Designing a Nanobody Against the Helical Surface of a Copper-Binding Protein

A surface built from neighbouring helices poses a mixed chemical problem. Nonpolar side chains lie beside acidic, basic and neutral polar ones, so a binder that covers the former must also compensate the latter for the water it displaces. The target here, a four-helix bundle copper-binding protein from Algoriphagus, presents such a surface. All the structures and binding outcomes that follow come from computation, and none has been measured.

Target sequence: MNDIIQLKSNLIDSCAKAMEDCMKCAESCQKILGMESCVKVCGRCIDACKDCIYAFETGAENRGELLVRCKEACEACVEVCGSQQHDHCQKCAESCRICLEECENMML

Starting nanobody: QVQLQESGGGLVQAGGSLRLSCAVSGITISNYIMYWYRQAPGKQRELVAIIVYGGFTIYADSAKGRFTISRDNTKNTVYLQMDNLKPEDTAVYYCNARKGNVQYWGQGTQVTVSS

Predicted complex (target, then binder):
């Protein structure tokens, strides 16, 4: 019982943190030529995390589907932003890695 | 001691507006996810709006387009602007702060919308 509540709380917190760091990363990347892929994956991650938070807070029927989409968006962010040397990209990738782990924990 | 104190509720005619406030002490709201919930008599408590880290907002379908959650970190206060109110919005509105397993609730403020 408490483990399920803790898993939900961890997921929501990590999604919210990933949204924040992805927003900052996307804003910084928009000022840098050649960073369009980071902007795209950060935007996708923001949208997926938002839907995931809402789905789990409301108990939506499709929350399992949205969890998978959130996991995949976080994976893409880790891959694309994690390959960049900019501090904001590395911070975004780390927040998305933590969120990815929480998505996986919720699936077990 | 943590306190969440809602205010701004009252009686309003359909089509009207109200602004709820949640003054918070004992914690720093920018470190928490802030929620508004409501509960009508005989119904389960339902989510209205969320403001997460970084200021992103999330709304229940019943609130979209009519309600706006916001915060002022310098006043440590969360707001719910409610426009185009309907009798169905009649409920006690609660402020909630959550971080991990820790959460705090306010006492609630009554909103009554007459037809």
């Amino acid at each position: 019982m408490n483990d399920i509540i803790q898993l939900k709380s961890n997921l929501i917190d990590s999604c919210a943190k990933a949204m924040e760091d992805c927003m900052k990363c996307a804003e910084s990347c928009q000022k840098i030529l050649g960073m369009e892929s980071c902007v795209k994956v950060c935007g996708r991650c923001i949208d997926a995390c938002k839907d995931c938070i809402y789905a789990f807070e409301t108990g939506a029927e499709n929350r399992g589907e949205l969890l998978v989409r959130c996991k995949e968006a976080c994976e893409a962010c880790v891959e694309v932003c994690g390959s960049q040397q900019h501090d904001h990209c590395q911070k975004c990738a780390e927040s998305c890695r933590i969120c990815l782990e929480e998505c996986e924990n919720m699936m077990l | 001691q943590v306190q969440l104190q809602e205010s701004g509720g009252g009686l309003v005619q359909a089509g009207g507006s109200l602004r709820l406030s949640c003054a918070v002490s004992g914690i720093t709201i920018s470190n928490y996810i802030m929620y508004w919930y409501r509960q009508a008599p005989g119904k389960q408590r339902e989510l209205v709006a969320i403001i997460v880290y970084g200021g992103f907002t999330i709304y229940a379908d019943s609130a979209k387009g009519r309600f706006t959650i916001s915060r002022d970190n310098t006043k440590n206060t969360v707001y719910l602007q409610m426009d185009n109110l309907k009798p169905e919005d009649t409920a006690v509105y609660y402020c909630n702060a959550r971080k991990g397993n820790v959460q705090y609730w306010g006492q609630g403020t009554q909103v009554t919308v007459s037809s």

Residues are numbered sequentially along each chain, not by an antibody scheme, and belong to the nanobody unless identified as the target's. Each design is made from, and compared with, the best so far, called the working design. Initially, the nanobody's second binding loop, CDR2, covers target Ala16, Met19, Met23 and Ile53, while CDR3 makes polar contacts with target Gln6, Ser9, Asp13 and Glu57.

(1) Replacing arginine 98 with tyrosine in CDR3 weakens predicted binding. Arginine forms a salt bridge with target Glu57, whereas tyrosine rests against target Ser9 and hydrogen-bonds to it. A neutral contact apparently does not make up for the lost charge pair.

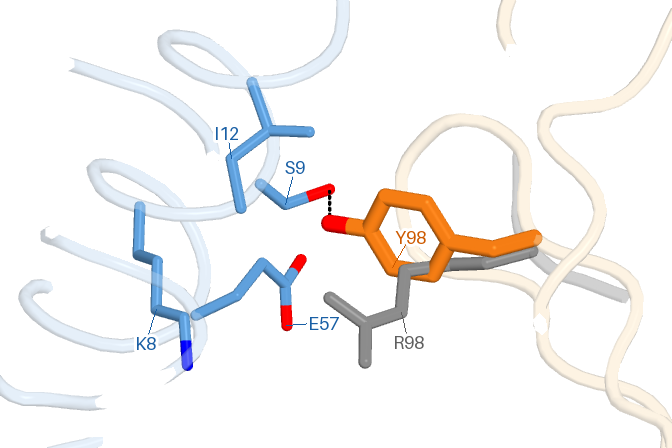
Arginine 98 to tyrosine, with the old side chain in gray, the new one in orange, and target Lys8, Ser9, Ile12 and Glu57 in blue. Throughout, dashed lines are the polar contacts of just the one model drawn; a bond that most other predictions lack is treated as absent in the text.

(2) Tyrosine 59 to phenylalanine in CDR2, together with arginine 98 to leucine, ranks worse. Either ring at 59 only grazes target Tyr54. Leucine trades the salt bridge for nonpolar contact with target Ile12, and although Tyr37 now hydrogen-bonds to target Glu57, Val52 loses target Met19. The missing charge is again a plausible cause.

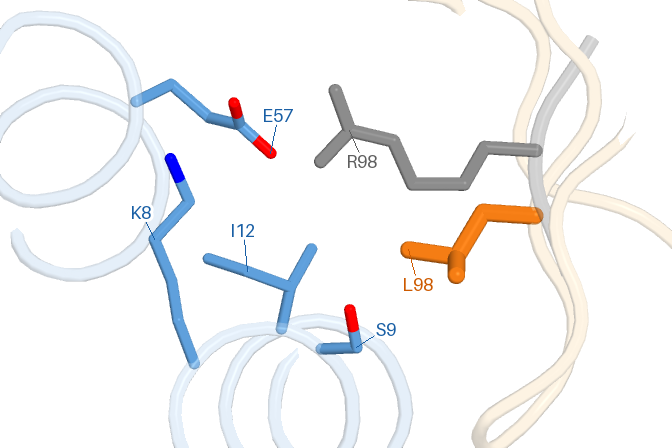
Arginine 98 to leucine, beside target Lys8, Ser9, Ile12 and Glu57.

(3) With tyrosine 53 to histidine and glycine 54 to asparagine, both in CDR2, the modelled interface deteriorates. Tyrosine lies against target Ala16 and Glu20, while the smaller histidine scarcely reaches the alanine. Asn54 meets target Glu20 and the framework gains contacts, but Val52 parts from target Met19, and the losses seem to outweigh the gains.

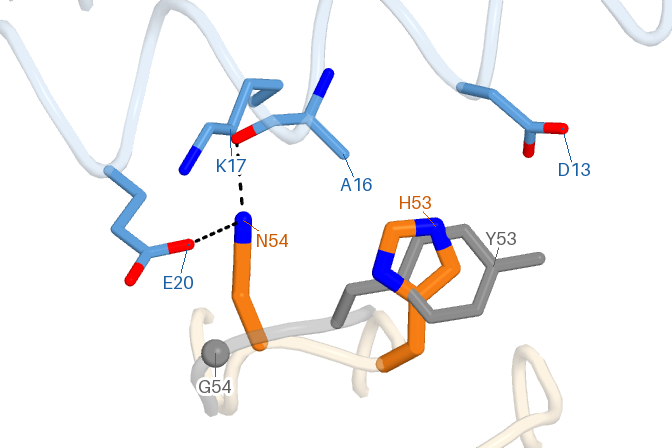
Tyrosine 53 to histidine and glycine 54 to asparagine near target Ala16 and Glu20, with the old binder laid onto the new pose.

(4) Isoleucine 50 to valine and isoleucine 58 to valine, both in CDR2, come out far behind in the prediction. Position 50 loses its light touch on target Ile53 and Glu57, and position 58 keeps target Lys50 and Tyr54 but no longer reaches target Ile53. Each side chain is only one carbon smaller, which suggests that close nonpolar fit matters here.

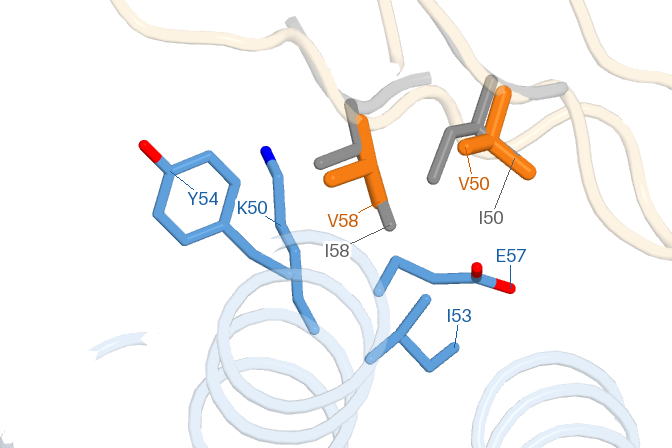
Isoleucines 50 and 58 to valine, with target Lys50, Ile53, Tyr54 and Glu57.

(5) A design combining glycine 54 to aspartate with lysine 99 to glutamine in CDR3 is predicted to bind more weakly. Glycine brushes target Glu20, but aspartate finds no stable partner, and position 99 stays marginal to target Asp13. Val52 also loses target Met19. Both replacements make the binder more negative near acidic residues, so repulsion may contribute.

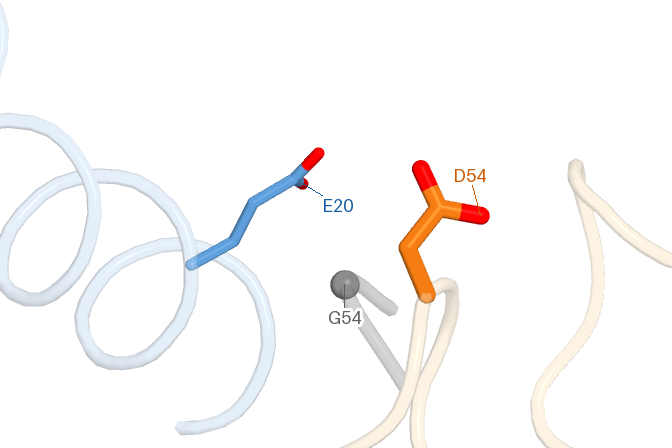
Glycine 54 to aspartate, near target Glu20.

(6) Glycine 54 to serine, paired with asparagine 101 to aspartate in CDR3, ranks worse. Serine gains contact with target Glu20 and Met23. Aspartate, however, gives up asparagine's hydrogen bond to target Gln6 and only skims the surface, perhaps because its side chain can no longer act as a donor.

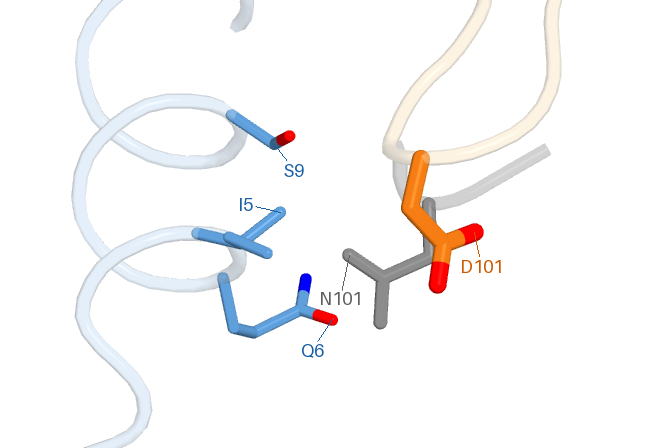
Asparagine 101 to aspartate, with target Ile5, Gln6 and Ser9.

(7) After isoleucine 33 to leucine in CDR1 and isoleucine 50 to arginine, predicted binding is far weaker. Ile33 lightly touches target Ile12, Asp13 and Ala16, as Ile50 does target Ile53 and Glu57. The variant cannot be placed reliably, so its contacts offer no explanation, though a long, charged arginine may be hard to accommodate.

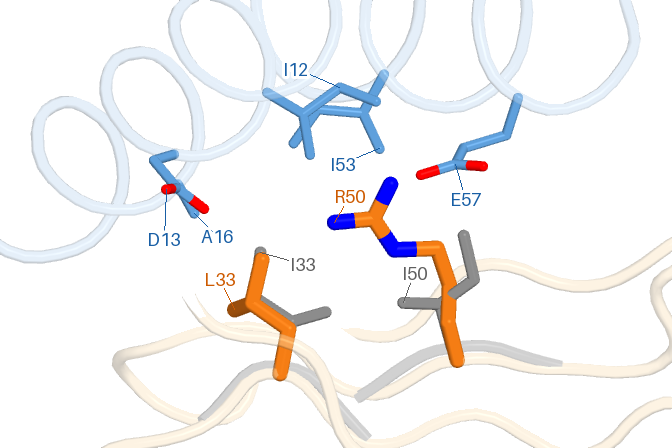
Isoleucine 33 to leucine and isoleucine 50 to arginine, laid onto the earlier pose beside target Ile12, Ala16, Ile53 and Glu57.

(8) Asparagine 101 to valine ranks better and gives the new working design. The hydrogen bond to target Gln6 yields to packing against the same residue, and Arg98 switches its salt bridge from target Glu57 to target Asp13. The gain belongs to this single replacement, but it could arise from local packing or from the shift at Arg98.

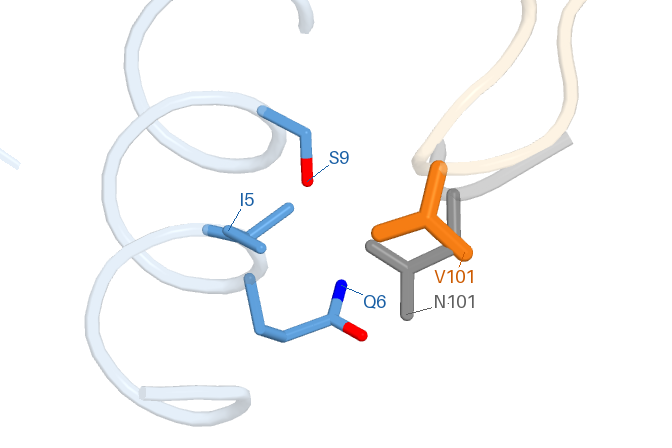
Asparagine 101 to valine, with target Ile5, Gln6 and Ser9.

(9) Tyrosine 53 to serine and arginine 98 to glycine come out behind in the prediction. Neither small residue holds a contact, so position 53 releases target Ala16 and Glu20, and position 98 releases target Ile12 and Asp13. A new backbone hydrogen bond from Gly100 to target Ser9 appears insufficient to compensate.

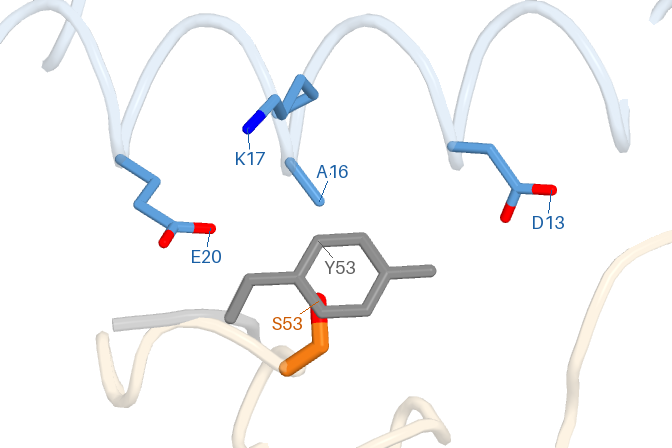
Tyrosine 53 to serine, near target Asp13, Ala16, Lys17 and Glu20.

(10) Valine 52 to threonine in CDR2, with valine 101 to asparagine, leaves the ranking about level, and the working design stands. The more polar threonine loses target Met19 and only grazes target Ala16, while asparagine hydrogen-bonds to target Gln6 and Ser9. New contacts from Ile50, Tyr53 and Thr57 may help offset the lost packing.

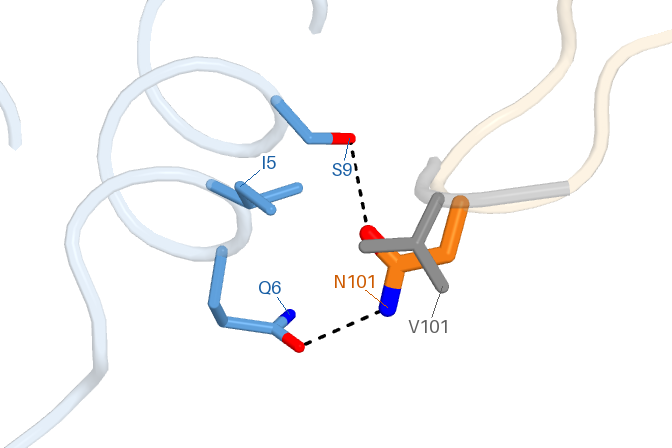
Valine 101 to asparagine, with target Ile5, Gln6 and Ser9.

(11) Isoleucine 58 to aspartate, with glycine 100 to leucine in CDR3, ranks far worse. In the working design, Ile58 sits against target Lys50, Ile53 and Tyr54, and the Gly100 backbone bonds to target Asp13. No dependable pose emerges for the variant. Burying a charge and crowding the loop are both possible causes.

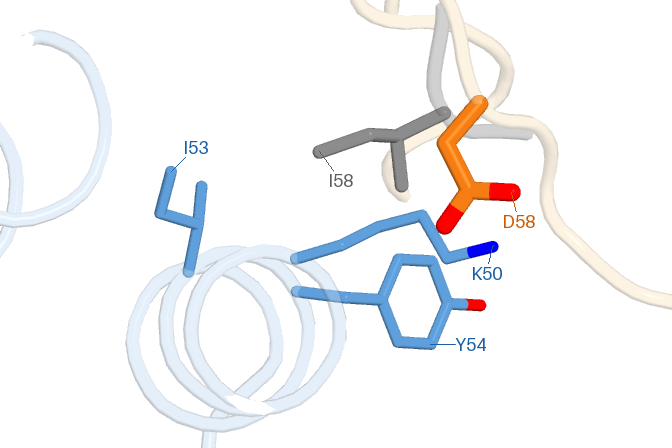
Isoleucine 58 to aspartate, beside target Lys50, Ile53 and Tyr54.

(12) With glycine 100 to serine and valine 101 to isoleucine, predicted binding is essentially unchanged, and neither is kept. Serine preserves the backbone bond to target Asp13 and adds one to target Ser9, while isoleucine meets target Gln6 as valine does. This part of CDR3 seems to tolerate modest enlargement.

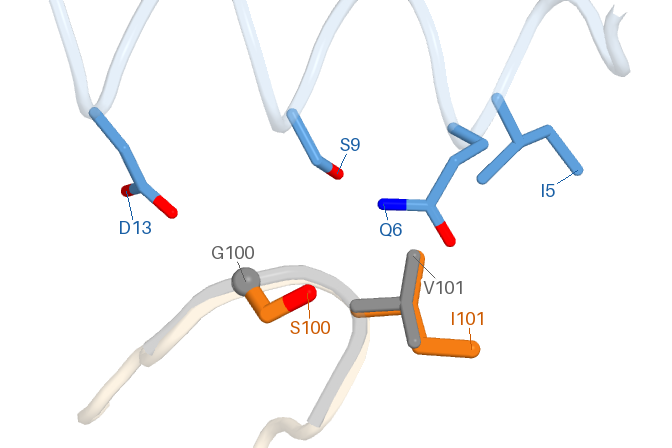
Glycine 100 to serine and valine 101 to isoleucine, near target Gln6, Ser9 and Asp13.

(13) Threonine 28 to serine in CDR1 and tyrosine 53 to proline come out ahead in the prediction, and both enter the working design. Position 28 makes no lasting contact in either form, and proline gives up tyrosine's hold on target Ala16 and Glu20. Ile50 gains target Glu57 while Val52 loses target Met19. These contacts do not explain the result, although proline may favor a useful loop shape.

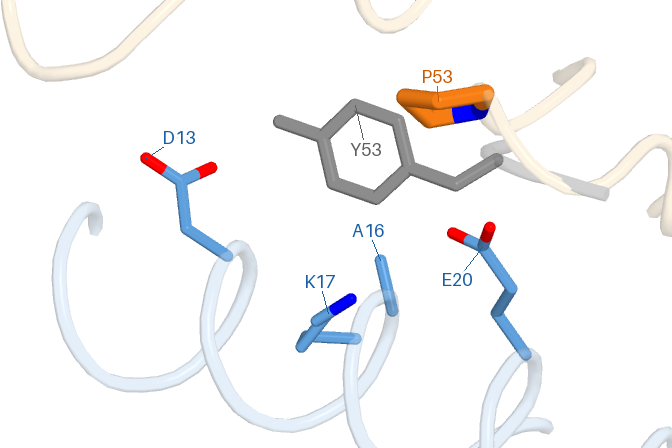
Tyrosine 53 to proline, near target Asp13, Ala16, Lys17 and Glu20.

(14) Phenylalanine 56 to tryptophan and isoleucine 58 to tyrosine, both in CDR2, make predicted binding much weaker. Phe56 covers target Met19, Met23 and Ile46, next to the patch held by Ile58. With both side chains enlarged, the nanobody has no reliable placement, possibly because the rings exceed the available space.

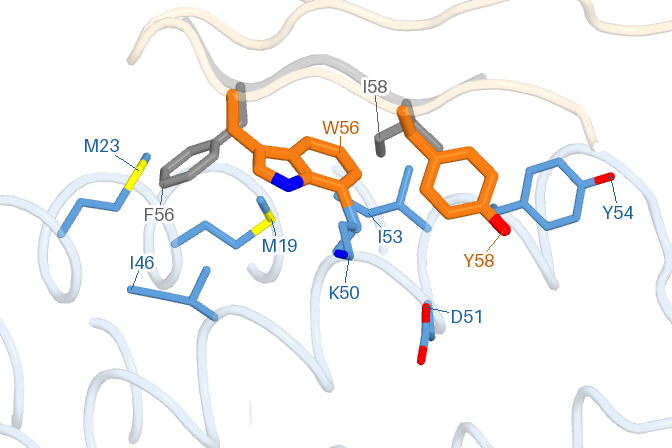
Phenylalanine 56 to tryptophan and isoleucine 58 to tyrosine, with target Met19, Met23, Ile46, Lys50, Ile53 and Tyr54.

(15) Glycine 54 to aspartate with tyrosine 59 to asparagine ranks far worse. Aspartate turns a faint contact with target Glu20 into packing and a hydrogen bond to its backbone, while position 59 still only brushes target Tyr54. The contacts alone do not account for so large a fall. Adjacent negative charges, or the loss of a ring that supports the nanobody's own structure, might.

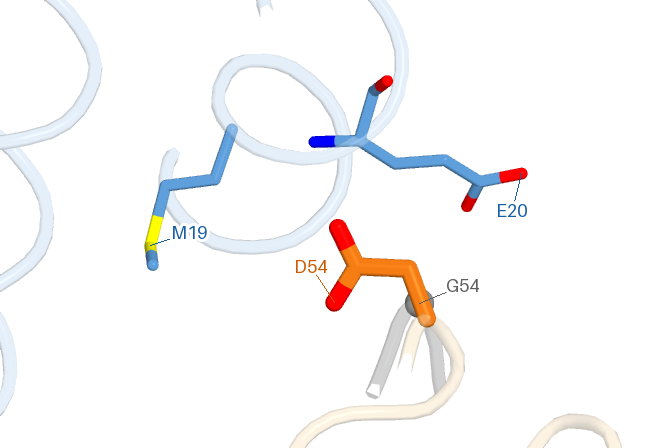
Glycine 54 to aspartate, beside target Met19 and Glu20.

(16) With valine 52 to isoleucine and arginine 98 to glutamine, the modelled interface deteriorates. Isoleucine keeps target Ala16 and also reaches target Met19, but glutamine retains neither arginine's contact with target Ser9 nor its salt bridge to target Asp13. Ile50 also loses target Glu57. The result is consistent with a preference for arginine at 98.

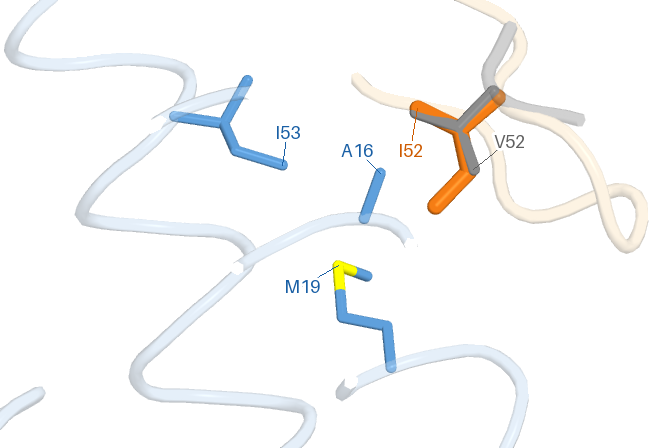
Valine 52 to isoleucine, with target Ala16, Met19 and Ile53.

(17) A design carrying glycine 54 to leucine and phenylalanine 56 to leucine is predicted to bind more tightly and becomes the working design. Where glycine hardly touches, Leu54 lies against target Glu20 and Lys24 and bonds to that glutamate through its own backbone. Leu56 keeps target Met19 and Met23 while exchanging target Ile46 for Glu20, and Val52 recovers target Met19. The pair probably helps by covering the methionines and the hydrocarbon stems of the charged residues.

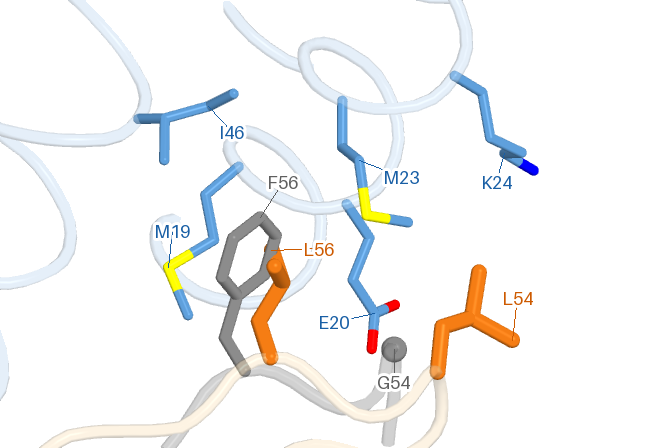
Glycine 54 to leucine and phenylalanine 56 to leucine, with target Met19, Glu20, Met23, Lys24 and Ile46.

(18) Isoleucine 58 to tryptophan falls far behind in the prediction. The large ring keeps target Lys50 and Tyr54 but loses target Ile53. Although Ile33, Ile50 and Pro53 gain contacts, Ala60 leaves target Tyr54 and Arg98 loses its salt bridge to target Asp13, suggesting that the extra bulk disturbs the wider interface.

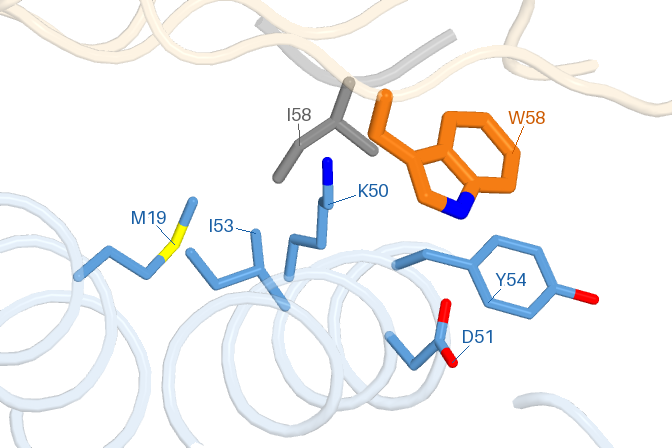
Isoleucine 58 to tryptophan, beside target Met19, Lys50, Ile53 and Tyr54.

The best design overall is design 17, which carries Ser28, Pro53, Leu54, Leu56 and Val101. It ranks far better than the starting nanobody, and its interface is predicted with confidence.

Final sequence: QVQLQESGGGLVQAGGSLRLSCAVSGISISNYIMYWYRQAPGKQRELVAIIVPLGLTIYADSAKGRFTISRDNTKNTVYLQMDNLKPEDTAVYYCNARKGVVQYWGQGTQVTVSS

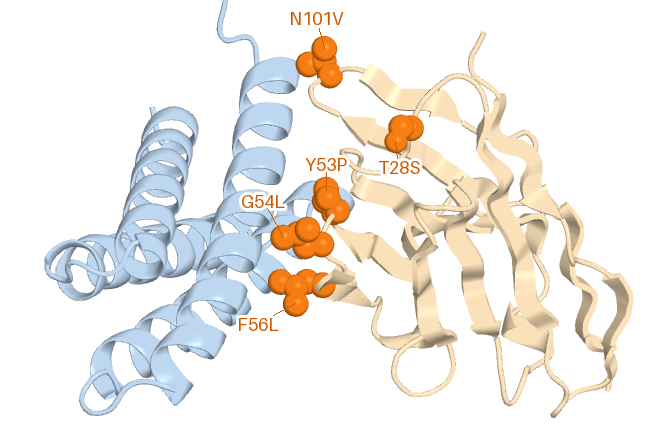
The final complex, with the target in pale blue, the binder in pale orange and the side chains that differ from the start as orange spheres.

For this target, the predictions favor a CDR2 of medium-sized aliphatic side chains. Ile58 fits against target Lys50, Ile53 and Tyr54, supported by Leu47, Ala60 and the Thr57 backbone. Every design that alters it ranks far worse, though only tryptophan is tested alone. Val52, Leu54 and Leu56 cover the target helix from Ala16 to Lys24, and position 53 can be a proline with little direct contact. The individual contributions of the proline and the two leucines remain unresolved.

Around this centre, the predictions favor polar partners for the target's acidic residues. Arg98 pairs with target Asp13 and Glu57, Tyr35 hydrogen-bonds to target Glu57, and a small residue at 100 offers its backbone to target Asp13. Valine at 101 suits target Gln6, and isoleucine appears comparable. The models argue against removing Arg98 or changing the size or polarity of Ile58. On the less certain evidence of paired replacements, they also discourage altering Ile50 and placing aspartate at 54 or 101.